Client: The target is the ribonuclease P protein component from a member of the Patescibacteria group.
Target sequence: MLPRLYRLKKKSDFNRLLKNGINSRYFNESLSIKFIGRIESQENSRFGFLVAKKYFKKATLRNKIRRKLRELIGQKLSLIKPGNDIVLIAKPGIENKKSIEIDKSLKIILEQAMLFKTQTK
Starting binder, a nanobody: QVQLVESGGGLVQAGGSLRLSCAASGIISSLDIMGWYRQAPGKERELVAGINTGNGSTYYADSVKGRFTISRDNAKNTVYLQMNSLKPEDTAVYYCAAEDLSEDYEQYWGQGTQVTVSS

Modelled complex:
């Protein structure tokens, strides 16, 4: 479960991120990511999930994918840097992946984006 | 609105090299990612390599790391896949793909080019 404090709620913030995150984009076989730093960098990072209806036709499937991604992010919240607005974009084919495969893809993309806290402190 | 045209496929002996090209045309200013997928008979299509058109970051499948290199010619909107040390397991149809990560999210596909690696 992903607590509400960590959810990107406003459609305007979601749309701003999608339009403006040019240099903060990474991807792998299951996921793409866009993110942008907020002015209030000490506040919790917020997460949005894009699961395009064009590629995932059933609402139940889209909700299943969103729920899985929220669950996996929720397990990593203490490890993730604050102060970012983040959108995870599900790629076609993710619906055929096991939870452990999606988790691996998620860890890799967050690491590539340098969104994990440093552990050497 | 976006057309992708692949070239460079063919037959090659194991240990050999091929270079695939993918030229993008049309309304291409919104493309965020370009890359290569492959599909072998009886298998699912898999992402082989990709490049972010903005920051140049790359992705490689574990099975091709160290052997394949993706690059992009910004002036020509062309991506290349240099495939070295080819193995029979690399035999597949290779598809160029591009992604628009805007609010509407779109994928675009080429027609595919056959790569056959003989032992």
């Amino acid at each position: 479960m992903l607590p509400r404090l960590y959810r990107l709620k406003k459609k305007s913030d979601f749309n701003r991120l999608l339009k403006n995150g040019i240099n903060s984009r990474y991807f792998n076989e299951s996921l793409s990511i866009k993110f942008i730093g907020r002015i209030e960098s000490q506040e919790n990072s917020r997460f949005g999930f894009l699961v395009a209806k064009k590629y995932f036709k059933k609402a139940t499937l889209r909700n299943k994918i969103r729920r899985k991604l929220r669950e996996l992010i929720g397990q990593k919240l203490s490890l993730i840097k604050p102060g970012n607005d983040i959108v995870l974009i599900a790629k076609p084919g993710i619906e055929n992946k096991k939870s452990i495969e999606i988790d691996k893809s998620l860890k890799i993309i967050l690491e590539q984006a340098m969104l994990f806290k440093t552990q050497t402190k | 609105q976006v057309q992708l045209v692949e070239s460079g496929g063919g037959l090659v002996q194991a240990g050999g090299s091929l270079r695939l090209s993918c030229a993008a045309s049309g309304i291409i200013s919104s493309l965020d990612i370009m890359g290569w997928y492959r599909q072998a008979p009886g298998k699912e299509r898999e992402l082989v390599a990709g490049i972010n058109t903005g920051n140049g970051s790359t992705y490689y499948a574990d099975s091709v790391k160290g052997r394949f290199t993706i690059s992009r010619d910004n002036a020509k909107n062309t991506v290349y896949l240099q495939m070295n040390s080819l193995k029979p397991e690399d035999t597949a149809v290779y598809y160029c793909a591009a992604e628009d990560l805007s609010e509407d999210y779109e994928q675009y596909w080429g027609q595919g080019t056959q790569v056959t690696v003989s032992s």
All the structures here, and all the changes in binding, come from a computational model that scores predicted interfaces; nothing is measured.

Client: Counting straight along each chain, the first design carries two swaps, S57N in CDR2 and Q107L in CDR3. How does it compare with the starting nanobody, our first incumbent?

Consultant: It is a poorer predicted binder, so the incumbent stays. There, the binder's S57 packs against the target's Y26, while Q107 makes a backbone H-bond to the target's Y55 and rests on its P92. The model doesn't place the new side chains reliably, so the contacts can't say which swap hurts.

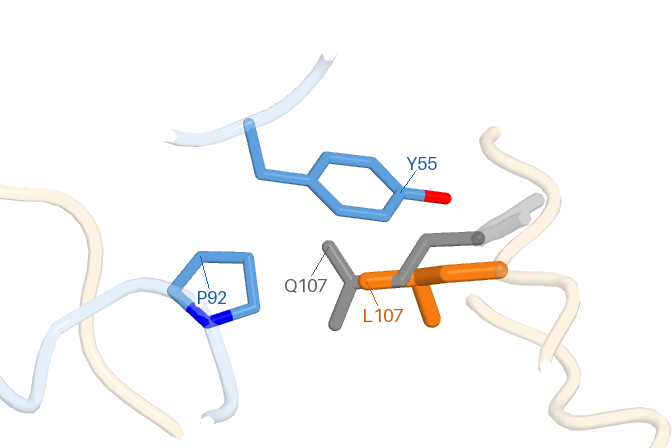
Close-up of Q107L near target residues Y55 and P92, with the old side chain gray, the new one orange and the target's residues blue. In every panel, a dashed line is a polar contact in that particular model; only those that persist from model to model count as bonds in the text.

Client: Next, from the same incumbent, I33L in CDR1 with N52D in CDR2?

Consultant: Predicted affinity decreases, and neither swap is kept. The binder's I33 packs on the target's F27, and the side chain of N52 H-bonds to the backbone of the target's R25 while also lying against that residue. Leucine is as greasy as isoleucine but shaped differently, which may disturb the fit on F27. With no dependable pose and two swaps at once, that remains a guess.

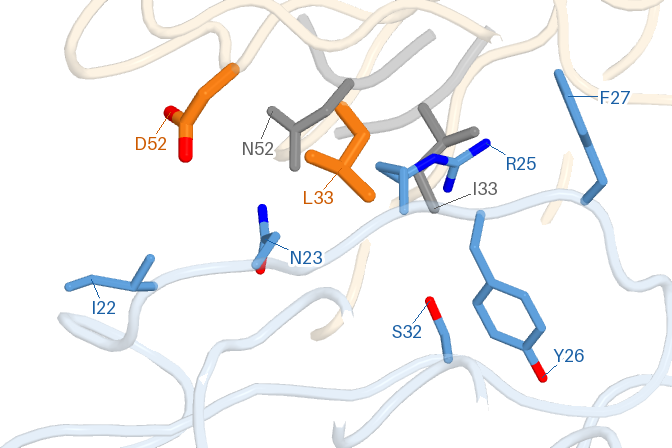
Close-up of I33L and N52D, with target residues R25, Y26 and F27 among those drawn.

Client: What about I51K and S57N, both in CDR2?

Consultant: The modelled interaction gets weaker, and the incumbent holds. I51 makes only slight contact with the target's F27, and S57 packs on its Y26. Neither replacement is placed with confidence, so the contacts leave this result unexplained.

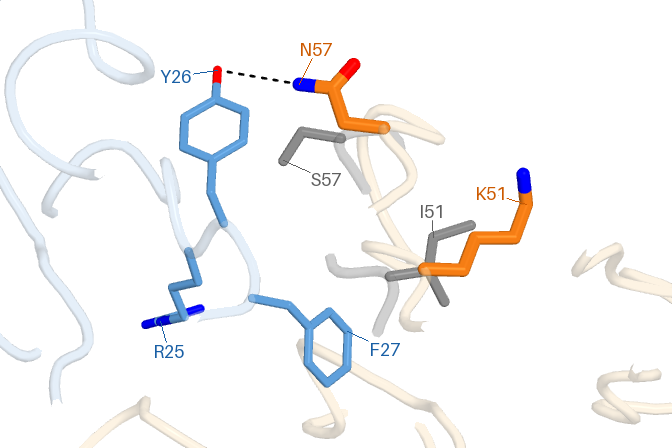
Close-up of S57N and I51K, with target residues R25, Y26 and F27.

Client: Now four swaps together: S30I in CDR1, N52D in CDR2, and S102D and E103G in CDR3.

Consultant: This design is superior by the score and becomes the incumbent, with all four swaps carried forward. D52 gives up the H-bond to the R25 backbone but forms a salt bridge with the R25 side chain; an acid facing a basic residue is a likely part of the gain. D102 packs on the target's K19, and G103 forms a backbone-to-backbone H-bond with L18, where S102 and E103 had only slight contacts. I30, like S30, has no steady contact. Nearby, the binder's N55 gains an H-bond to the R25 backbone. The swaps arrive together, so none earns the credit alone.

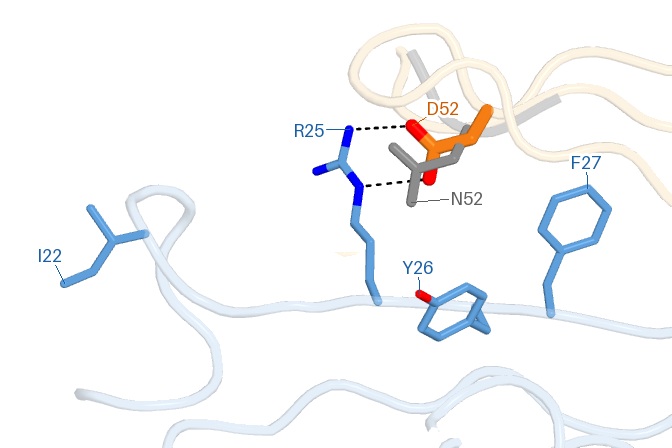
Close-up of N52D, with target residues I22, R25, Y26 and F27.

Client: On that new incumbent, T53L in CDR2, with D102S and Q107D in CDR3?

Consultant: Binding is predicted to weaken by a large margin, so all three are dropped. In the incumbent, T53 only grazes the target's R25, D102 packs on K19, and Q107 packs on Y55 and P92 besides its backbone H-bond to Y55. A charged aspartate at 107 may suit that largely nonpolar spot badly. The variant's pose is unreliable, though, and the swaps can't be separated.

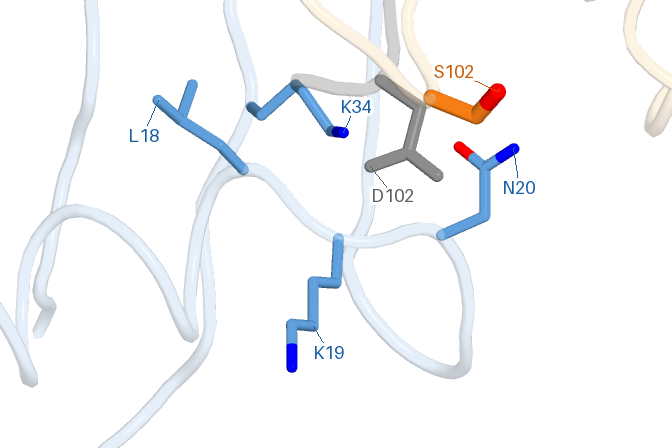
Close-up of D102S, the variant laid onto the earlier design's pose, with target residues L18, K19, N20 and K34.

Client: D32W in CDR1, D52Y in CDR2 and E106D in CDR3?

Consultant: Far inferior by the score; the incumbent stands. Its D32 and D52 both form salt bridges with the target's R25, and E106 forms one with K54. Tryptophan and tyrosine carry no negative charge, so losing both acids opposite R25 is a plausible cause. E106D keeps its charge on a shorter side chain, and its share is unknown because the new contacts aren't resolved.

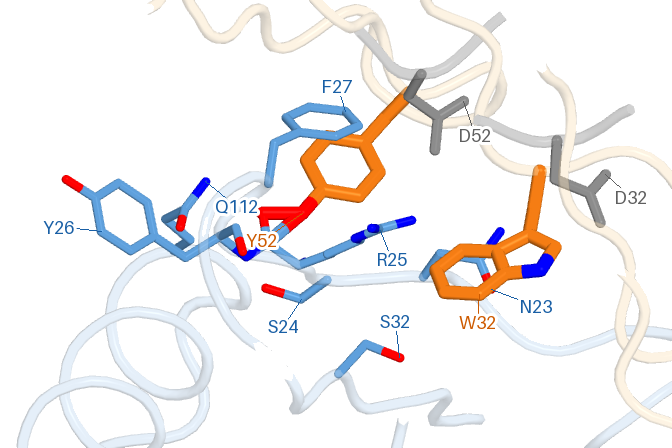
Close-up of D52Y and D32W, with target residues R25, Y26 and F27 among those drawn.

Client: Then just two CDR3 swaps, D102S and Q107L?

Consultant: This one is predicted to strengthen binding, and both swaps move into the incumbent. S102 restores the starting residue and swaps the packing on K19 for faint contact with the target's L18 and K34. L107 keeps everything Q107 had: the backbone H-bond to Y55 and the packing on Y55 and P92. A greasy side chain probably suits that surface better than a polar one, but the pair isn't split. Elsewhere, D32 gains a backbone H-bond to R25, and G103 loses its bond with L18.

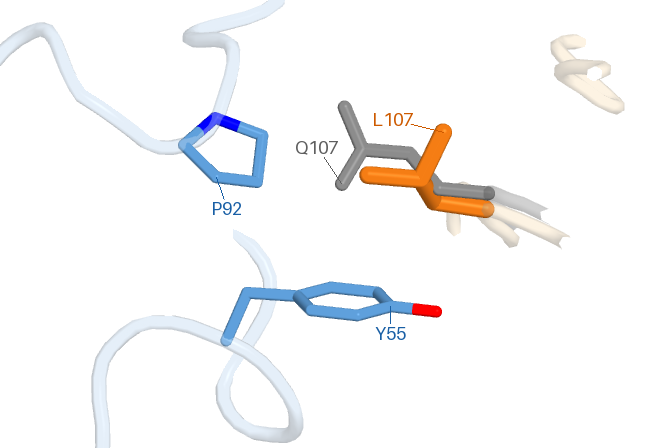
Close-up of Q107L, with target residues Y55 and P92.

Client: A broader set next: D32P in CDR1, D52V and Y59N in CDR2, and S102G in CDR3.

Consultant: Predicted affinity decreases, and none of the four is kept. P32 merely brushes the target's R25, and V52 packs on F27 instead, so both salt bridges to R25 disappear. That loss of charge pairing is the likeliest reason. N59 still packs on F27 and N28 but loses E29, and G102 has no steady contact. New contacts from the binder's E99 to S32 and L101 to R25 don't make up the difference.

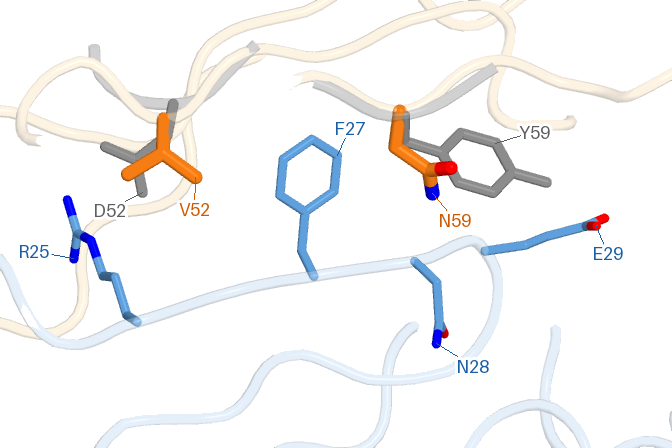
Close-up of Y59N and D52V, with target residues R25, F27, N28 and E29.

Client: And S57N in CDR2, on its own?

Consultant: It is a better predicted binder than the incumbent, so N57 is carried forward. S57 only packs on the target's Y26; N57 keeps that packing and adds a side-chain H-bond to the backbone of R25. The extra polar contact probably helps, and here the gain belongs to one swap. It outweighs the loss of D32's backbone H-bond to R25 and of D52's packing there.

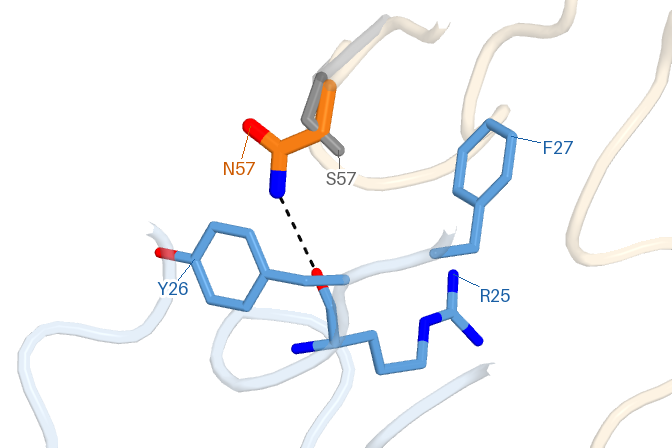
Close-up of S57N, with target residues R25, Y26 and F27.

Client: G50I in CDR2 with L107F in CDR3?

Consultant: The modelled interaction gets much weaker, and the incumbent remains. G50 sits close to the target's F27 with only slight contact, while L107 holds its backbone H-bond to Y55 and packs on that residue. Isoleucine may be too bulky for the space glycine leaves. Neither new side chain is placed reliably, so phenylalanine could share the blame.

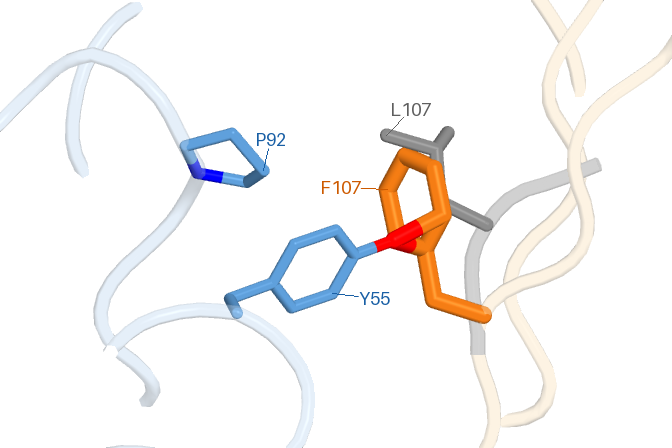
Close-up of L107F, with target residues Y55 and P92.

Client: L31I in CDR1, I51K in CDR2 and D100N in CDR3?

Consultant: Superior by the score, and all three swaps join the incumbent. Their own contacts don't explain it: positions 31 and 100 have no steady contact before or after, and K51 grazes the target's F27 just as I51 does. The changes appear in the framework, where the binder's E44 now packs on N96 and L47 on F27.

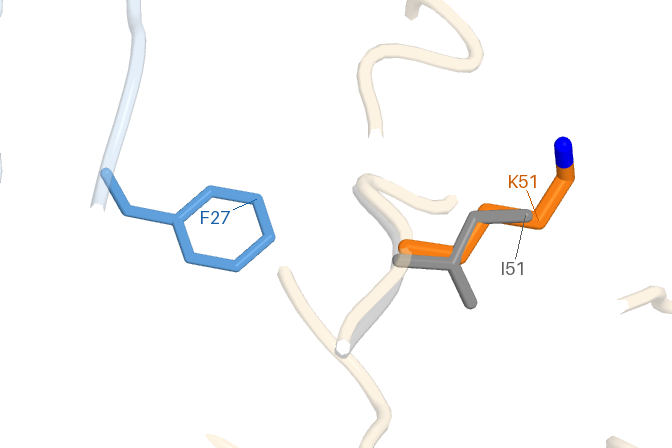
Close-up of I51K, with target residue F27.

Client: D52R alone, in CDR2?

Consultant: Predicted affinity drops sharply, and D52 stays. Its salt bridge with the target's R25 is gone. R52 instead H-bonds to the backbone of S24 and packs on R25, where two positive charges probably repel. D32 also loses its salt bridge and packing on R25. N57 picks up new bonds to R25 and F27, but they don't rescue the design.

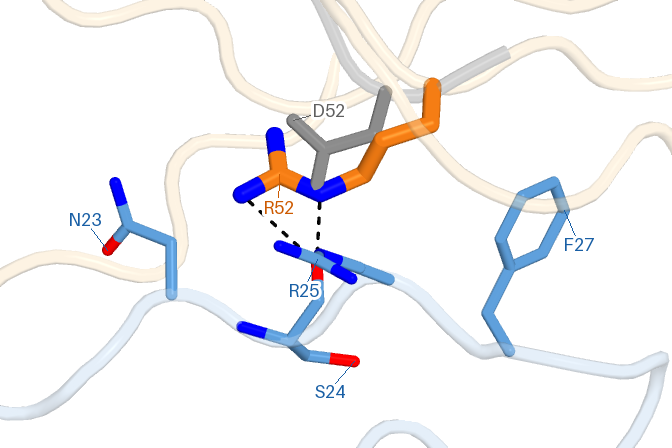
Close-up of D52R, with target residues N23, S24, R25 and F27.

Client: Y59L in CDR2, with E106R and L107F in CDR3?

Consultant: It is a poorer predicted binder, so the incumbent is unchanged. L59 still packs on the target's F27 and N28, and F107 keeps the contacts of L107 with Y55 and P92. E106, however, has a salt bridge with K54, and R106 puts a like charge there instead, a probable source of repulsion. The side chains of N55 and N57 also lose their H-bonds to the R25 backbone. The three swaps can't be told apart.

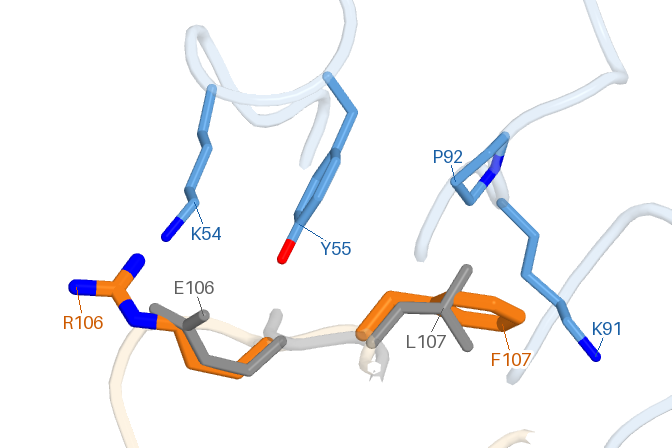
Close-up of L107F and E106R, with target residues K54, Y55, K91 and P92.

Client: D52N alone, which puts the starting residue back?

Consultant: Binding is predicted to weaken greatly, and D52 is retained. N52 trades the salt bridge with the target's R25 for an H-bond to the backbone of S24. Asparagine is close to aspartate in size but uncharged, so the missing charge is the likely reason. N55 also loses its H-bonds to the backbones of I22 and R25.

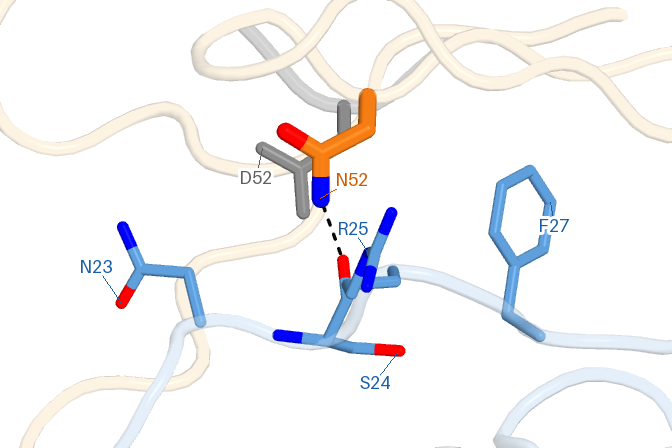
Close-up of D52N, with target residues N23, S24, R25 and F27.

Client: G50Y alone, in CDR2?

Consultant: Much inferior by the score; G50 stays. Glycine only grazes the target's F27, and tyrosine is far larger, so crowding is the natural suspicion. The model offers no trustworthy pose to confirm it.

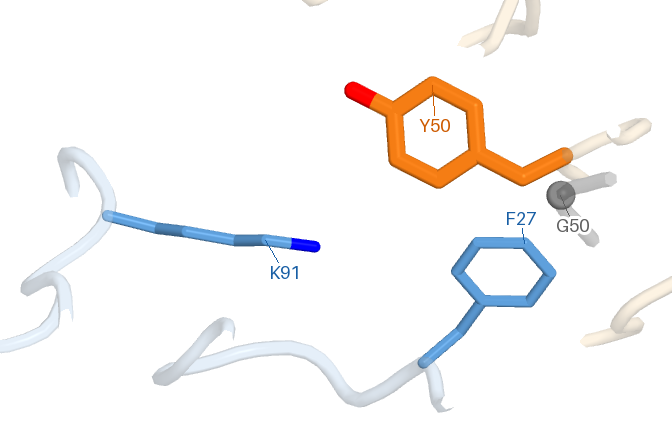
Close-up of G50Y, with target residues F27 and K91.

Client: E106S alone, in CDR3?

Consultant: Predicted affinity is essentially unchanged, so the incumbent keeps E106. The salt bridge with the target's K54 becomes an H-bond from S106 to the same residue. A polar contact seems to serve about as well as a charged one here.

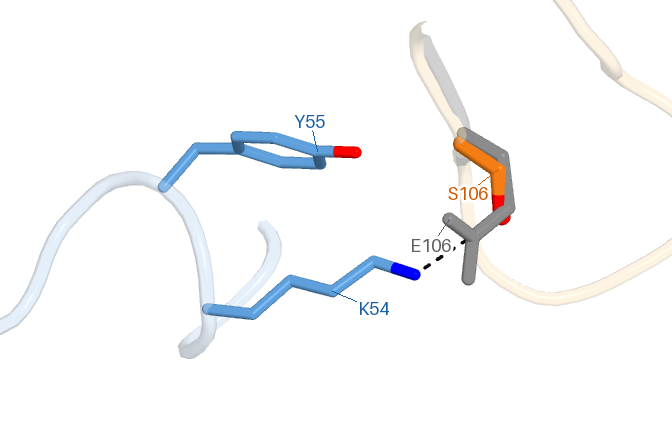
Close-up of E106S, with target residues K54 and Y55.

Client: And S102G alone, also in CDR3?

Consultant: The score barely distinguishes it from the incumbent, which stays in place. G102 touches the target's L18 and K34 as lightly as S102 does, so there is little contact to lose.

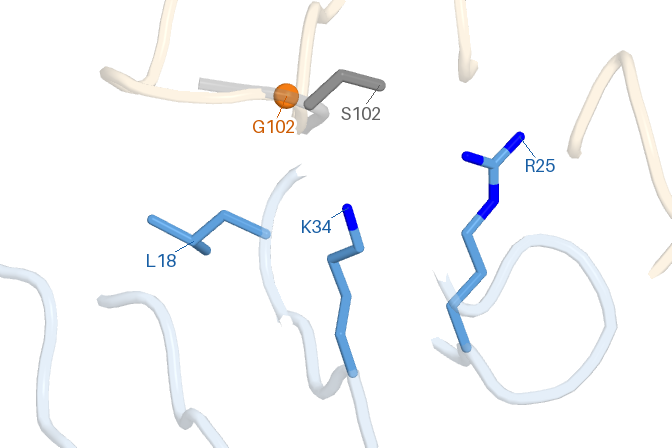
Close-up of S102G, with target residues L18, R25 and K34.

Client: Which design finishes as the best?

Consultant: The incumbent formed by L31I, I51K and D100N, which also holds S30I, N52D, S57N, E103G and Q107L. Its predicted affinity is far higher than the starting nanobody's, though the modelled interface is only moderately confident.
Final design: QVQLVESGGGLVQAGGSLRLSCAASGIISIIDIMGWYRQAPGKERELVAGKDTGNGNTYYADSVKGRFTISRDNAKNTVYLQMNSLKPEDTAVYYCAAENLSGDYELYWGQGTQVTVSS

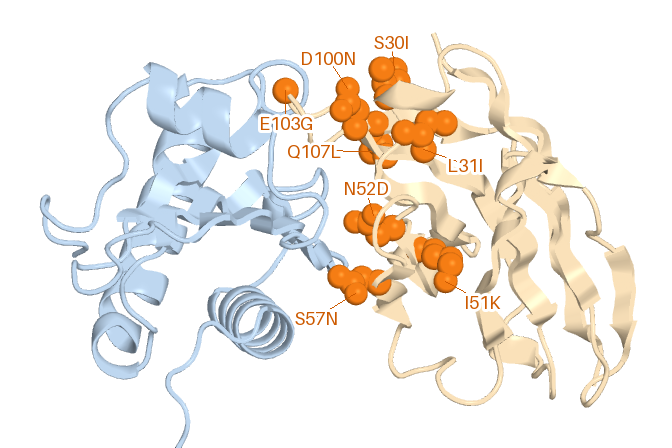
The whole final complex, with the target pale blue, the binder pale orange, and the side chains that differ from the start shown as orange spheres.

Client: So what does this target want from a binder?

Consultant: Above all, the predictions favor acid opposite the target's R25. D52 is the clearest case: asparagine or arginine alone costs a great deal. D32 makes the same pairing, but its replacements are only tried alongside others.

At 57, asparagine is favored for reaching the R25 backbone while packing on Y26; its single swap supports this in the later background, although two earlier combinations containing it lose. Position 50 should stay glycine: tyrosine alone is heavily penalized, and isoleucine fares badly in a pair.

Around F27, I33 and Y59 supply packing. Keeping them is the cautious choice, since their replacements appear only in losing combinations. At 107, leucine suits Y55 and P92, though its gain comes with a second swap; aspartate and phenylalanine appear only in designs that lose.

Facing K54, position 106 accepts glutamate or serine, while arginine is best avoided, with the doubt that it is tested in a group. Position 102 tolerates serine or glycine. E99, which pairs with K91, and L101 and Y105, which pack around I89, are never varied, so their importance is inferred from contacts alone.